The target was acylphosphatase from Actinomycetes.

Target sequence: MGRGATQGPGQGDRPGPRTSAAARVRGRVQGVGFRWWFRSELERRGLTGTATNLADGSVEVTLAGAADAVADLLAALHGPDAPGRVDAVDPLPPPPSER

Starting minibinder sequence: QYYEKLYDRLVDKVEEFADQGKSPDDAEVDKFVKEIAKENNIDYKSLSTIIRILLRFYRKIRKKTKDEKEIRKKMKQLLKILFLIL

Backbone model:
């Protein structure tokens, strides 16, 4: 979006500071729709990222984009809308740049 | 842990503001944010964002549970993460 050119959908109108984050999400979070929910939230919020089931039953998430949107989705992981039961969200170092 | 008193203050005020029906745009909330940011040498925009997120979180979670100890625990966990990324 040349949306810096004054028009377009809401995804492009959050130019503020950018950040990335990663976390291990522990709890009853596999097989409950959590990864689909997380990917849907990424798209809805204009973020990029991943959600990966780990062998210990947790889900590793990564997310990047506008800092306030990253913070909002991290908050949603602790909240009641996340599928299953989230017992802990443990921060991890963010992944290296994709290239 | 070093900021445990600060986190307790932030959680207490977020609960108070939410109970009073105040939004993040309320002048009293903004005054509190400015005061705390100055007292603790915290970036104002970062703290304003953190408070907005905590107010939204608190309003949402208290509709789903009445376990105040668990709610406060979750808010403090969230604060630790938010101060790391903002």
């Amino acid at each position: 979006m040349g949306r810096g050119a004054t028009q377009g959908p809401g995804q492009g109108d959050r130019p503020g500071p950018r950040t990335s984050a990663a976390a291990r999400v522990r709890g009853r979070v596999q097989g409950v729709g959590f990864r689909w929910w997380f990917r849907s939230e990424l798209e809805r919020r204009g973020l990029t990222g991943t959600a990966t089931n780990l062998a210990d039953g947790s889900v590793e998430v990564t997310l990047a984009g506008a800092a306030d949107a990253v913070a909002d989705l991290l908050a949603a992981l602790h909240g009641p809308d996340a599928p299953g039961r989230v017992d802990a969200v443990d921060p991890l170092p963010p992944p290296p740049s994709e290239r | 842990q070093y900021y445990e008193k600060l986190y307790d203050r932030l959680v207490d005020k977020v609960e108070e503001f939410a109970d009073q029906g105040k939004s993040p745009d309320d002048a009293e909330v903004d005054k509190f944010v400015k005061e705390i940011a100055k007292e603790n040498n915290i970036d104002y925009k970062s703290l304003s964002t953190i408070i907005r997120i905590l107010l939204r979180f608190y309003r949402k979670i208290r509709k789903k549970t009445k376990d105040e100890k668990e709610i406060r625990k979750k808010m403090k966990q969230l604060l630790k993460i938010l101060f790391l990324i903002l």

All structures and effects on binding described here were predicted by computation, and none was measured.

## Mutant 1

Mutating lysine 64 to threonine, in the binder's third helix, was predicted to be harmless. The lysine had rested against Pro80 in a target loop, which the shorter threonine only grazed. Elsewhere, binder Lys74 gained a hydrogen bond to the backbone of target Val86, and binder Ile85 reached target Val70. The starting design remained the current lead.

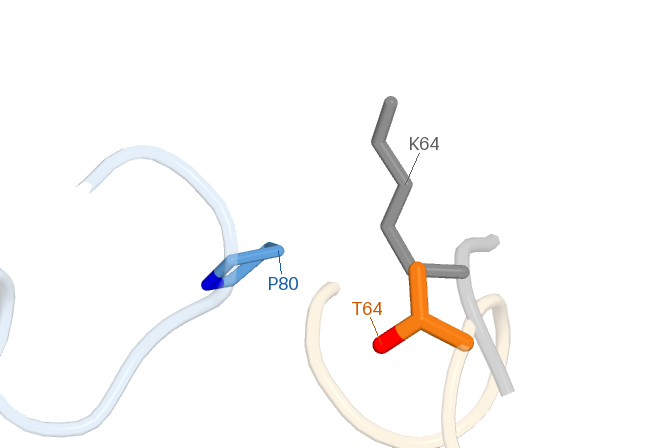
Lysine 64 to threonine beside target Pro80, with the old side chain in gray, the new one in orange and the target in blue. In every panel, a dashed line is a polar contact in that particular model; a bond that most other predictions lack is treated as absent in the text.

## Mutant 2

At the same binder position, lysine 64 to leucine was predicted to be harmful. Leucine could not be placed reliably, so the contacts offered no explanation. Hydrophobicity alone did not appear to satisfy the site beside target Pro80, and the mutation was dropped.

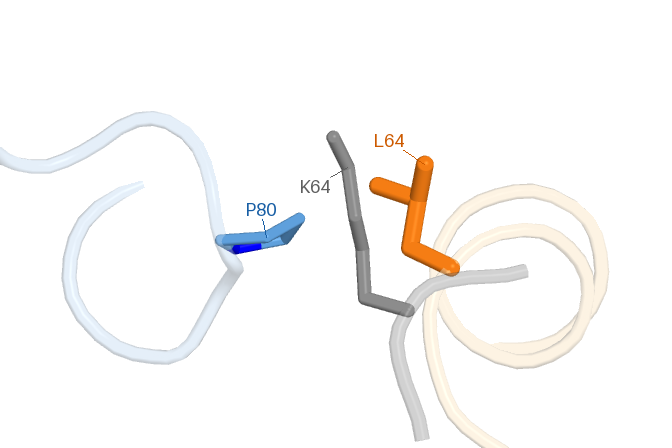
Lysine 64 to leucine near target Pro80.

## Mutant 3

Changing lysine 64 to histidine was predicted to be helpful. Histidine kept the contact with target Pro80, although binder Phe57 lost its contact with target Gly79. A flat ring may fit against proline better than a flexible lysine, a short threonine or a branched leucine. This mutant became the current lead.

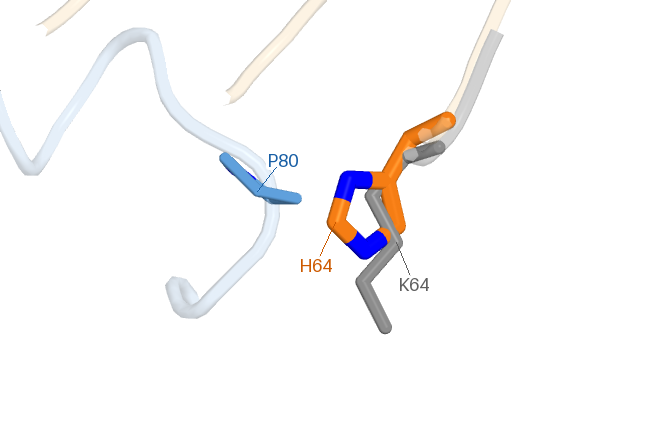
Lysine 64 to histidine against target Pro80.

## Mutant 4

Phenylalanine 57 to asparagine, also in the third helix, was predicted to be harmful. The phenylalanine had lain against target His78, whereas asparagine touched target Ala75 and hydrogen-bonded to its backbone. The new bond probably could not make up for losing a broad aromatic surface, and Phe57 was retained.

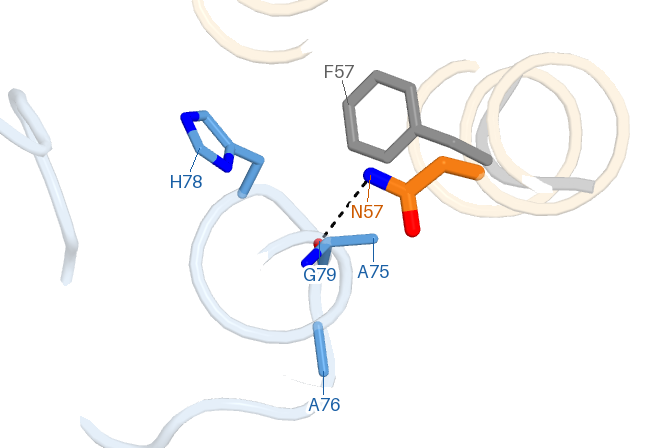
Phenylalanine 57 to asparagine near target Ala75, His78 and Gly79.

## Mutant 5

In the binder's fourth helix, glutamine 77 to glutamate was predicted to be harmful. Glutamine had made contact with target His78, but glutamate only brushed it, and binder Leu78 lost its hold on the same histidine. A negative charge may have been poorly accommodated here, so the current lead kept its glutamine.

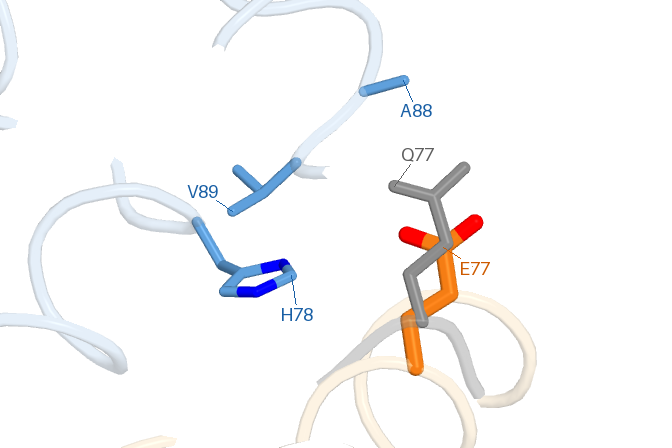
Glutamine 77 to glutamate near target His78, Ala88 and Val89.

## Mutant 6

Replacing isoleucine 53 with leucine, in the third helix, was predicted to be harmful. Isoleucine had sat against Ala71 on the target helix. Leucine touched both Ala71 and Asp72, and binder Phe57 regained target Gly79. Despite these added contacts, leucine's more distant branch may have crowded the helix near a charged residue. It was not carried forward.

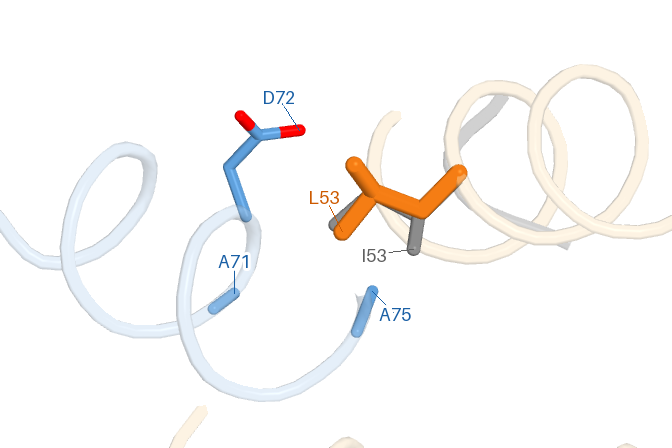
Isoleucine 53 to leucine facing target Ala71, Asp72 and Ala75.

## Mutant 7

Isoleucine 85 to valine, at the end of the fourth helix, was predicted to be helpful. Isoleucine had contacted target Val70 and Ala71, while valine settled against target Leu74. Removing a carbon kept the side chain hydrophobic and may have allowed a closer fit. Val85 entered the current lead.

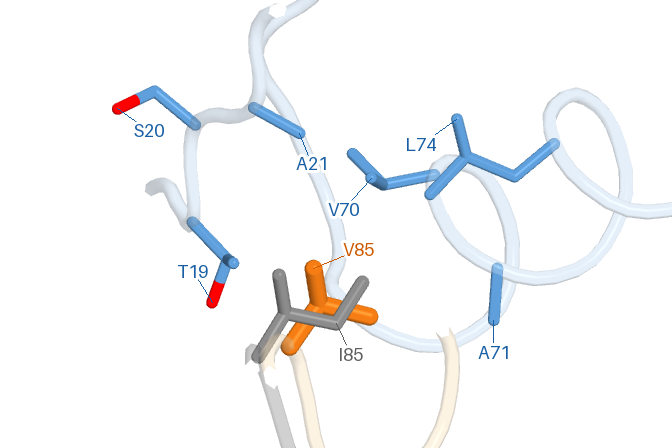
Isoleucine 85 to valine near target Ala21, Val70, Ala71 and Leu74.

## Mutant 8

The mutation of lysine 60 to methionine, in the third helix, was predicted to be harmful. Lysine had both leaned on target Pro80 and formed a salt bridge with target Asp81. Methionine kept only the proline contact. Binder Gln77 gained a hydrogen bond to the backbone of target Val89, but leaving Asp81 without this polar partner probably mattered more. The mutation was discarded.

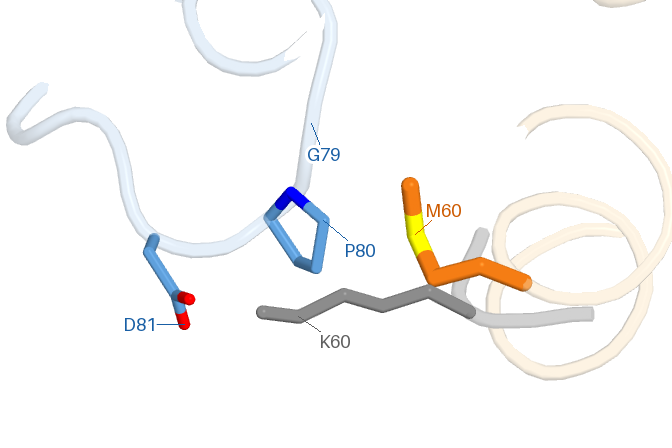
Lysine 60 to methionine beside target Gly79, Pro80 and Asp81.

## Mutant 9

Lysine 45 to histidine, earlier in the third helix, was predicted to be harmless. Neither side chain engaged the target consistently, as would be expected for a position outside the interface. The current lead was unchanged.

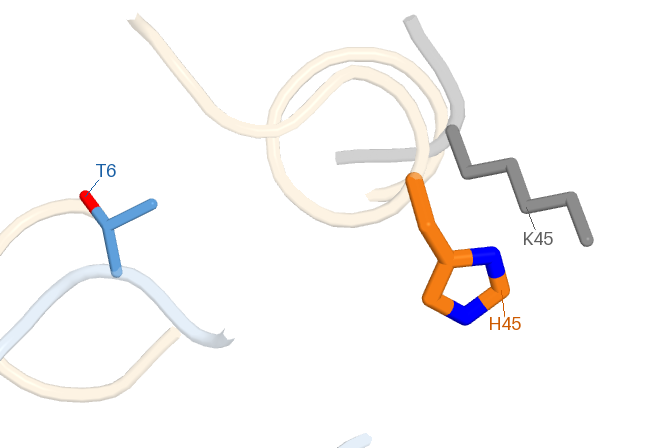
Lysine 45 to histidine, shown with target Thr6.

## Mutant 10

Lysine 60 to arginine and glutamine 77 to serine were together predicted to be very helpful. Arginine preserved the contact with target Pro80 and the salt bridge to target Asp81. In the current lead, Gln77 had only skimmed target His78, Asp87, Ala88 and Val89, whereas serine hydrogen-bonded to His78 and the backbone of Val89. Binder Lys74 also gained a hydrogen bond to the backbone of target His78.

These bonds may have contributed, but the gain could not be assigned to either mutation alone. Both passed into the current lead.

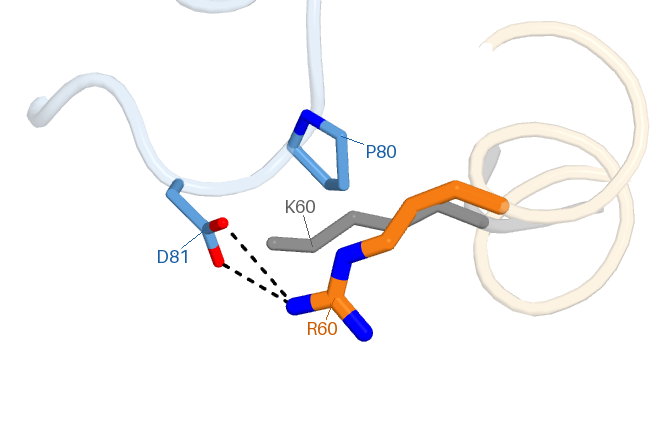
Lysine 60 to arginine beside target Pro80 and Asp81.

## Mutant 11

Substituting isoleucine 53 with threonine was predicted to be helpful. Threonine still touched target Ala71. Binder Phe57, Lys74 and Leu78 gained contacts with target Ala75, His78 and Leu74, respectively. In exchange, binder Lys74 and Ser77 lost their hydrogen bonds to the backbones of target Val86 and Val89, and binder Val85 left target Leu74. The smaller residue may have let the binder settle closer to the target helix. This mutant became the current lead.

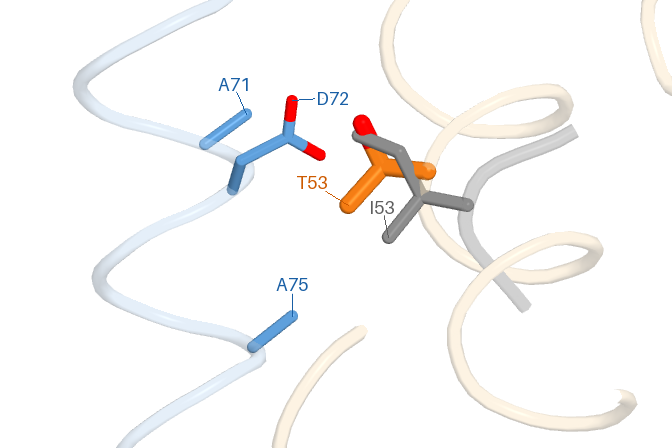
Isoleucine 53 to threonine facing target Ala71, Asp72 and Ala75.

## Mutant 12

Lysine 74 to tyrosine, in the fourth helix, was predicted to be harmful. Tyrosine maintained the contact with target His78 but lost the lysine's hydrogen bond to its backbone. Binder Arg60 and Ile61 also parted from target Pro80, suggesting that the rigid ring disturbed the fit at the neighboring loop. Lys74 was kept.

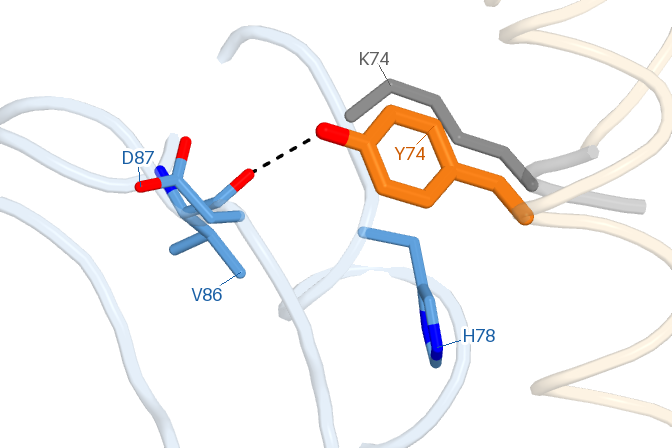
Lysine 74 to tyrosine near target His78, Val86 and Asp87.

## Mutant 13

Near the end of the fourth helix, leucine 84 to tyrosine was predicted to be harmless. Tyrosine extended the leucine's contact with target Pro91 to Leu92 and Pro93, and binder Arg52 formed a salt bridge with target Asp68. However, binder Lys74, Ile81 and Leu86 lost contacts with target His78, Val89 and Ala67, respectively. Gains and losses appeared to cancel, and the current lead stood.

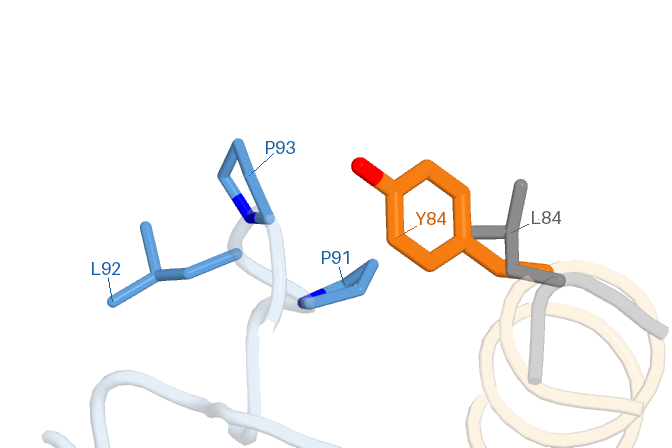
Leucine 84 to tyrosine along target Pro91, Leu92 and Pro93.

## Mutant 14

The combination of arginine 60 to lysine and isoleucine 61 to methionine, both in the third helix, was predicted to be harmless. Lysine engaged target Pro80 and Asp81 just as arginine had. Isoleucine had lain against target Gly79 and Pro80, while methionine only grazed these and His78. The preserved salt bridge may explain the tolerance, although the individual effects were not separated. Neither mutation was adopted.

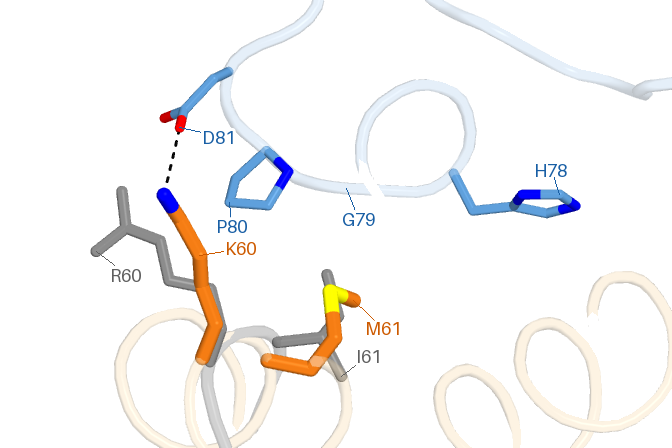
Arginine 60 to lysine and isoleucine 61 to methionine along target His78, Gly79, Pro80 and Asp81.

## Mutant 15

Threonine 53 to arginine was predicted to be very harmful. Arginine kept the contact with target Ala71, reached target Asp68, and formed salt bridges with Asp68 and Asp72. Yet the surrounding contacts that had shifted with threonine all reverted, including those binder Phe57 and Leu78 had gained on the target helix. Together with the leucine result, this suggested that compact size mattered more here than charge pairing. Thr53 stayed.

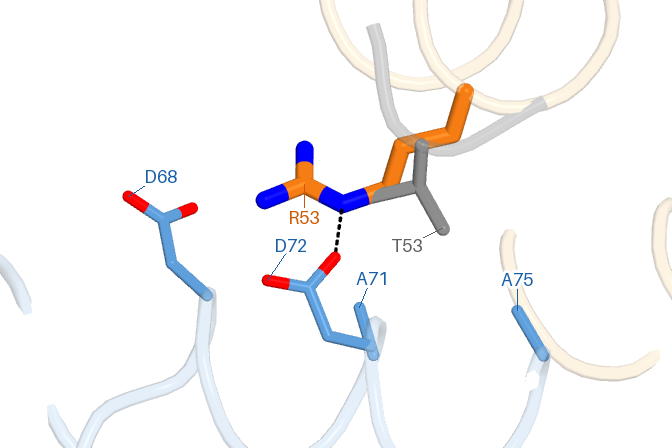
Threonine 53 to arginine facing target Asp68, Ala71, Asp72 and Ala75.

## Mutant 16

Exchanging arginine 60 for histidine was predicted to be harmless. Histidine stayed against target Pro80 and replaced the salt bridge to target Asp81 with a hydrogen bond, while binder Ile61 lost target Gly79 and Pro80. Given the methionine result at position 60, a polar partner for Asp81 seemed more important than a full charge. The current lead retained arginine.

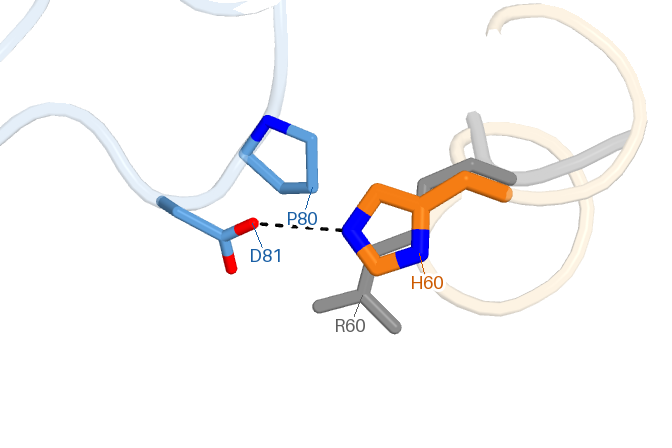
Arginine 60 to histidine beside target Pro80 and Asp81.

## Mutant 17

Isoleucine 81 to methionine, in the fourth helix, was predicted to be harmless. Both residues contacted Leu74 on the target helix and Val89 and Pro91 on a target strand, although binder Lys74 lost a contact with target His78 and binder Leu82 lost target Leu74. This hydrophobic patch appeared to accept either shape, and Ile81 remained.

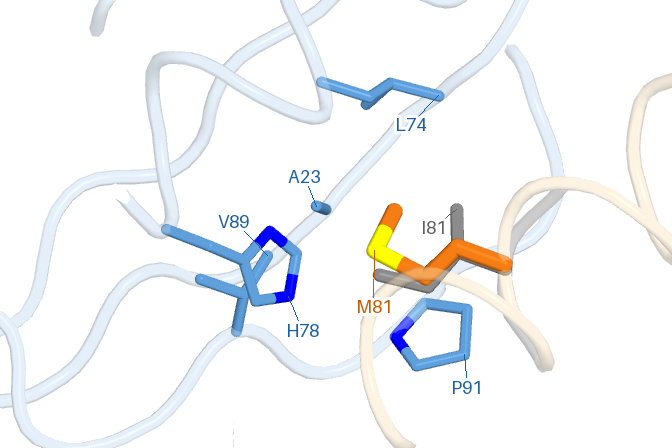
Isoleucine 81 to methionine among target Leu74, Val89 and Pro91.

## Mutant 18

Leucine 78 to phenylalanine, also in the fourth helix, was predicted to be very harmful. The binder's leucine had nestled among target Leu74, Ala75 and His78. The placement of phenylalanine was uncertain, so a clash from its larger ring was plausible but unconfirmed. The mutation was rejected.

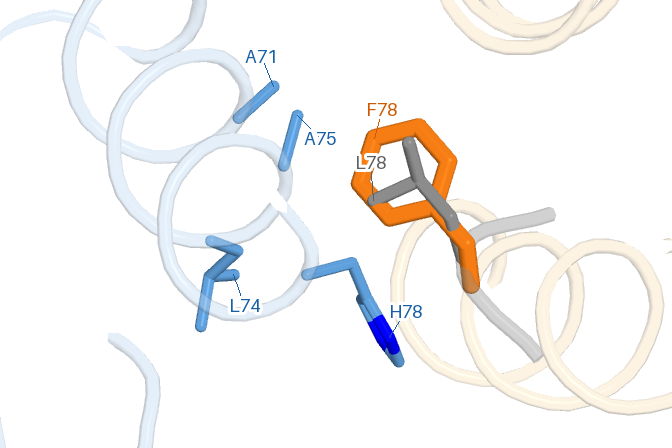
Leucine 78 to phenylalanine near target Leu74, Ala75 and His78.

## Final design

Mutant 11 was the best design overall, carrying Thr53, Arg60, His64, Ser77 and Val85. It was predicted to bind far better than the starting design, and its interface was modelled with confidence.

Final sequence: QYYEKLYDRLVDKVEEFADQGKSPDDAEVDKFVKEIAKENNIDYKSLSTIIRTLLRFYRRIRKHTKDEKEIRKKMKSLLKILFLVL

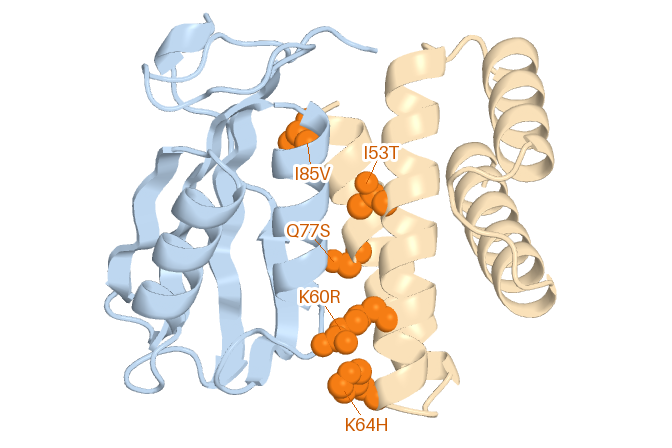
The final complex, with the target in pale blue, the binder in pale orange and side chains that differ from the start as orange spheres.

## What the target favored

Along the target helix, the predictions favored a close, largely hydrophobic fit. This meant a small residue such as threonine at binder position 53 against Ala71, an aromatic ring at 57 against Ala75 and His78, and leucine at 78. Binder Ile81, or equally methionine, spanned target Leu74, Val89 and Pro91. Valine was preferred to isoleucine at 85, where it finally touched target Ala21 and made a backbone hydrogen bond with target Thr19. Binder Arg56 paired with target Asp72 and binder Leu82 covered target Ala71 and Leu74, although neither was varied.

At the target loop, the predictions favored histidine at binder position 64 against Pro80, and a residue at 60 able to form a salt bridge or hydrogen bond with Asp81. Target His78 was served by hydrogen bonds from binder Lys74 and Ser77, the latter tested only alongside Arg60.

The predictions argued against leucine or arginine at binder position 53, asparagine at 57, methionine at 60, leucine at 64, tyrosine at 74, glutamate at 77 and phenylalanine at 78. Overall, they favored compact side chains against the target helix over larger ones, even when those offered extra contacts or salt bridges.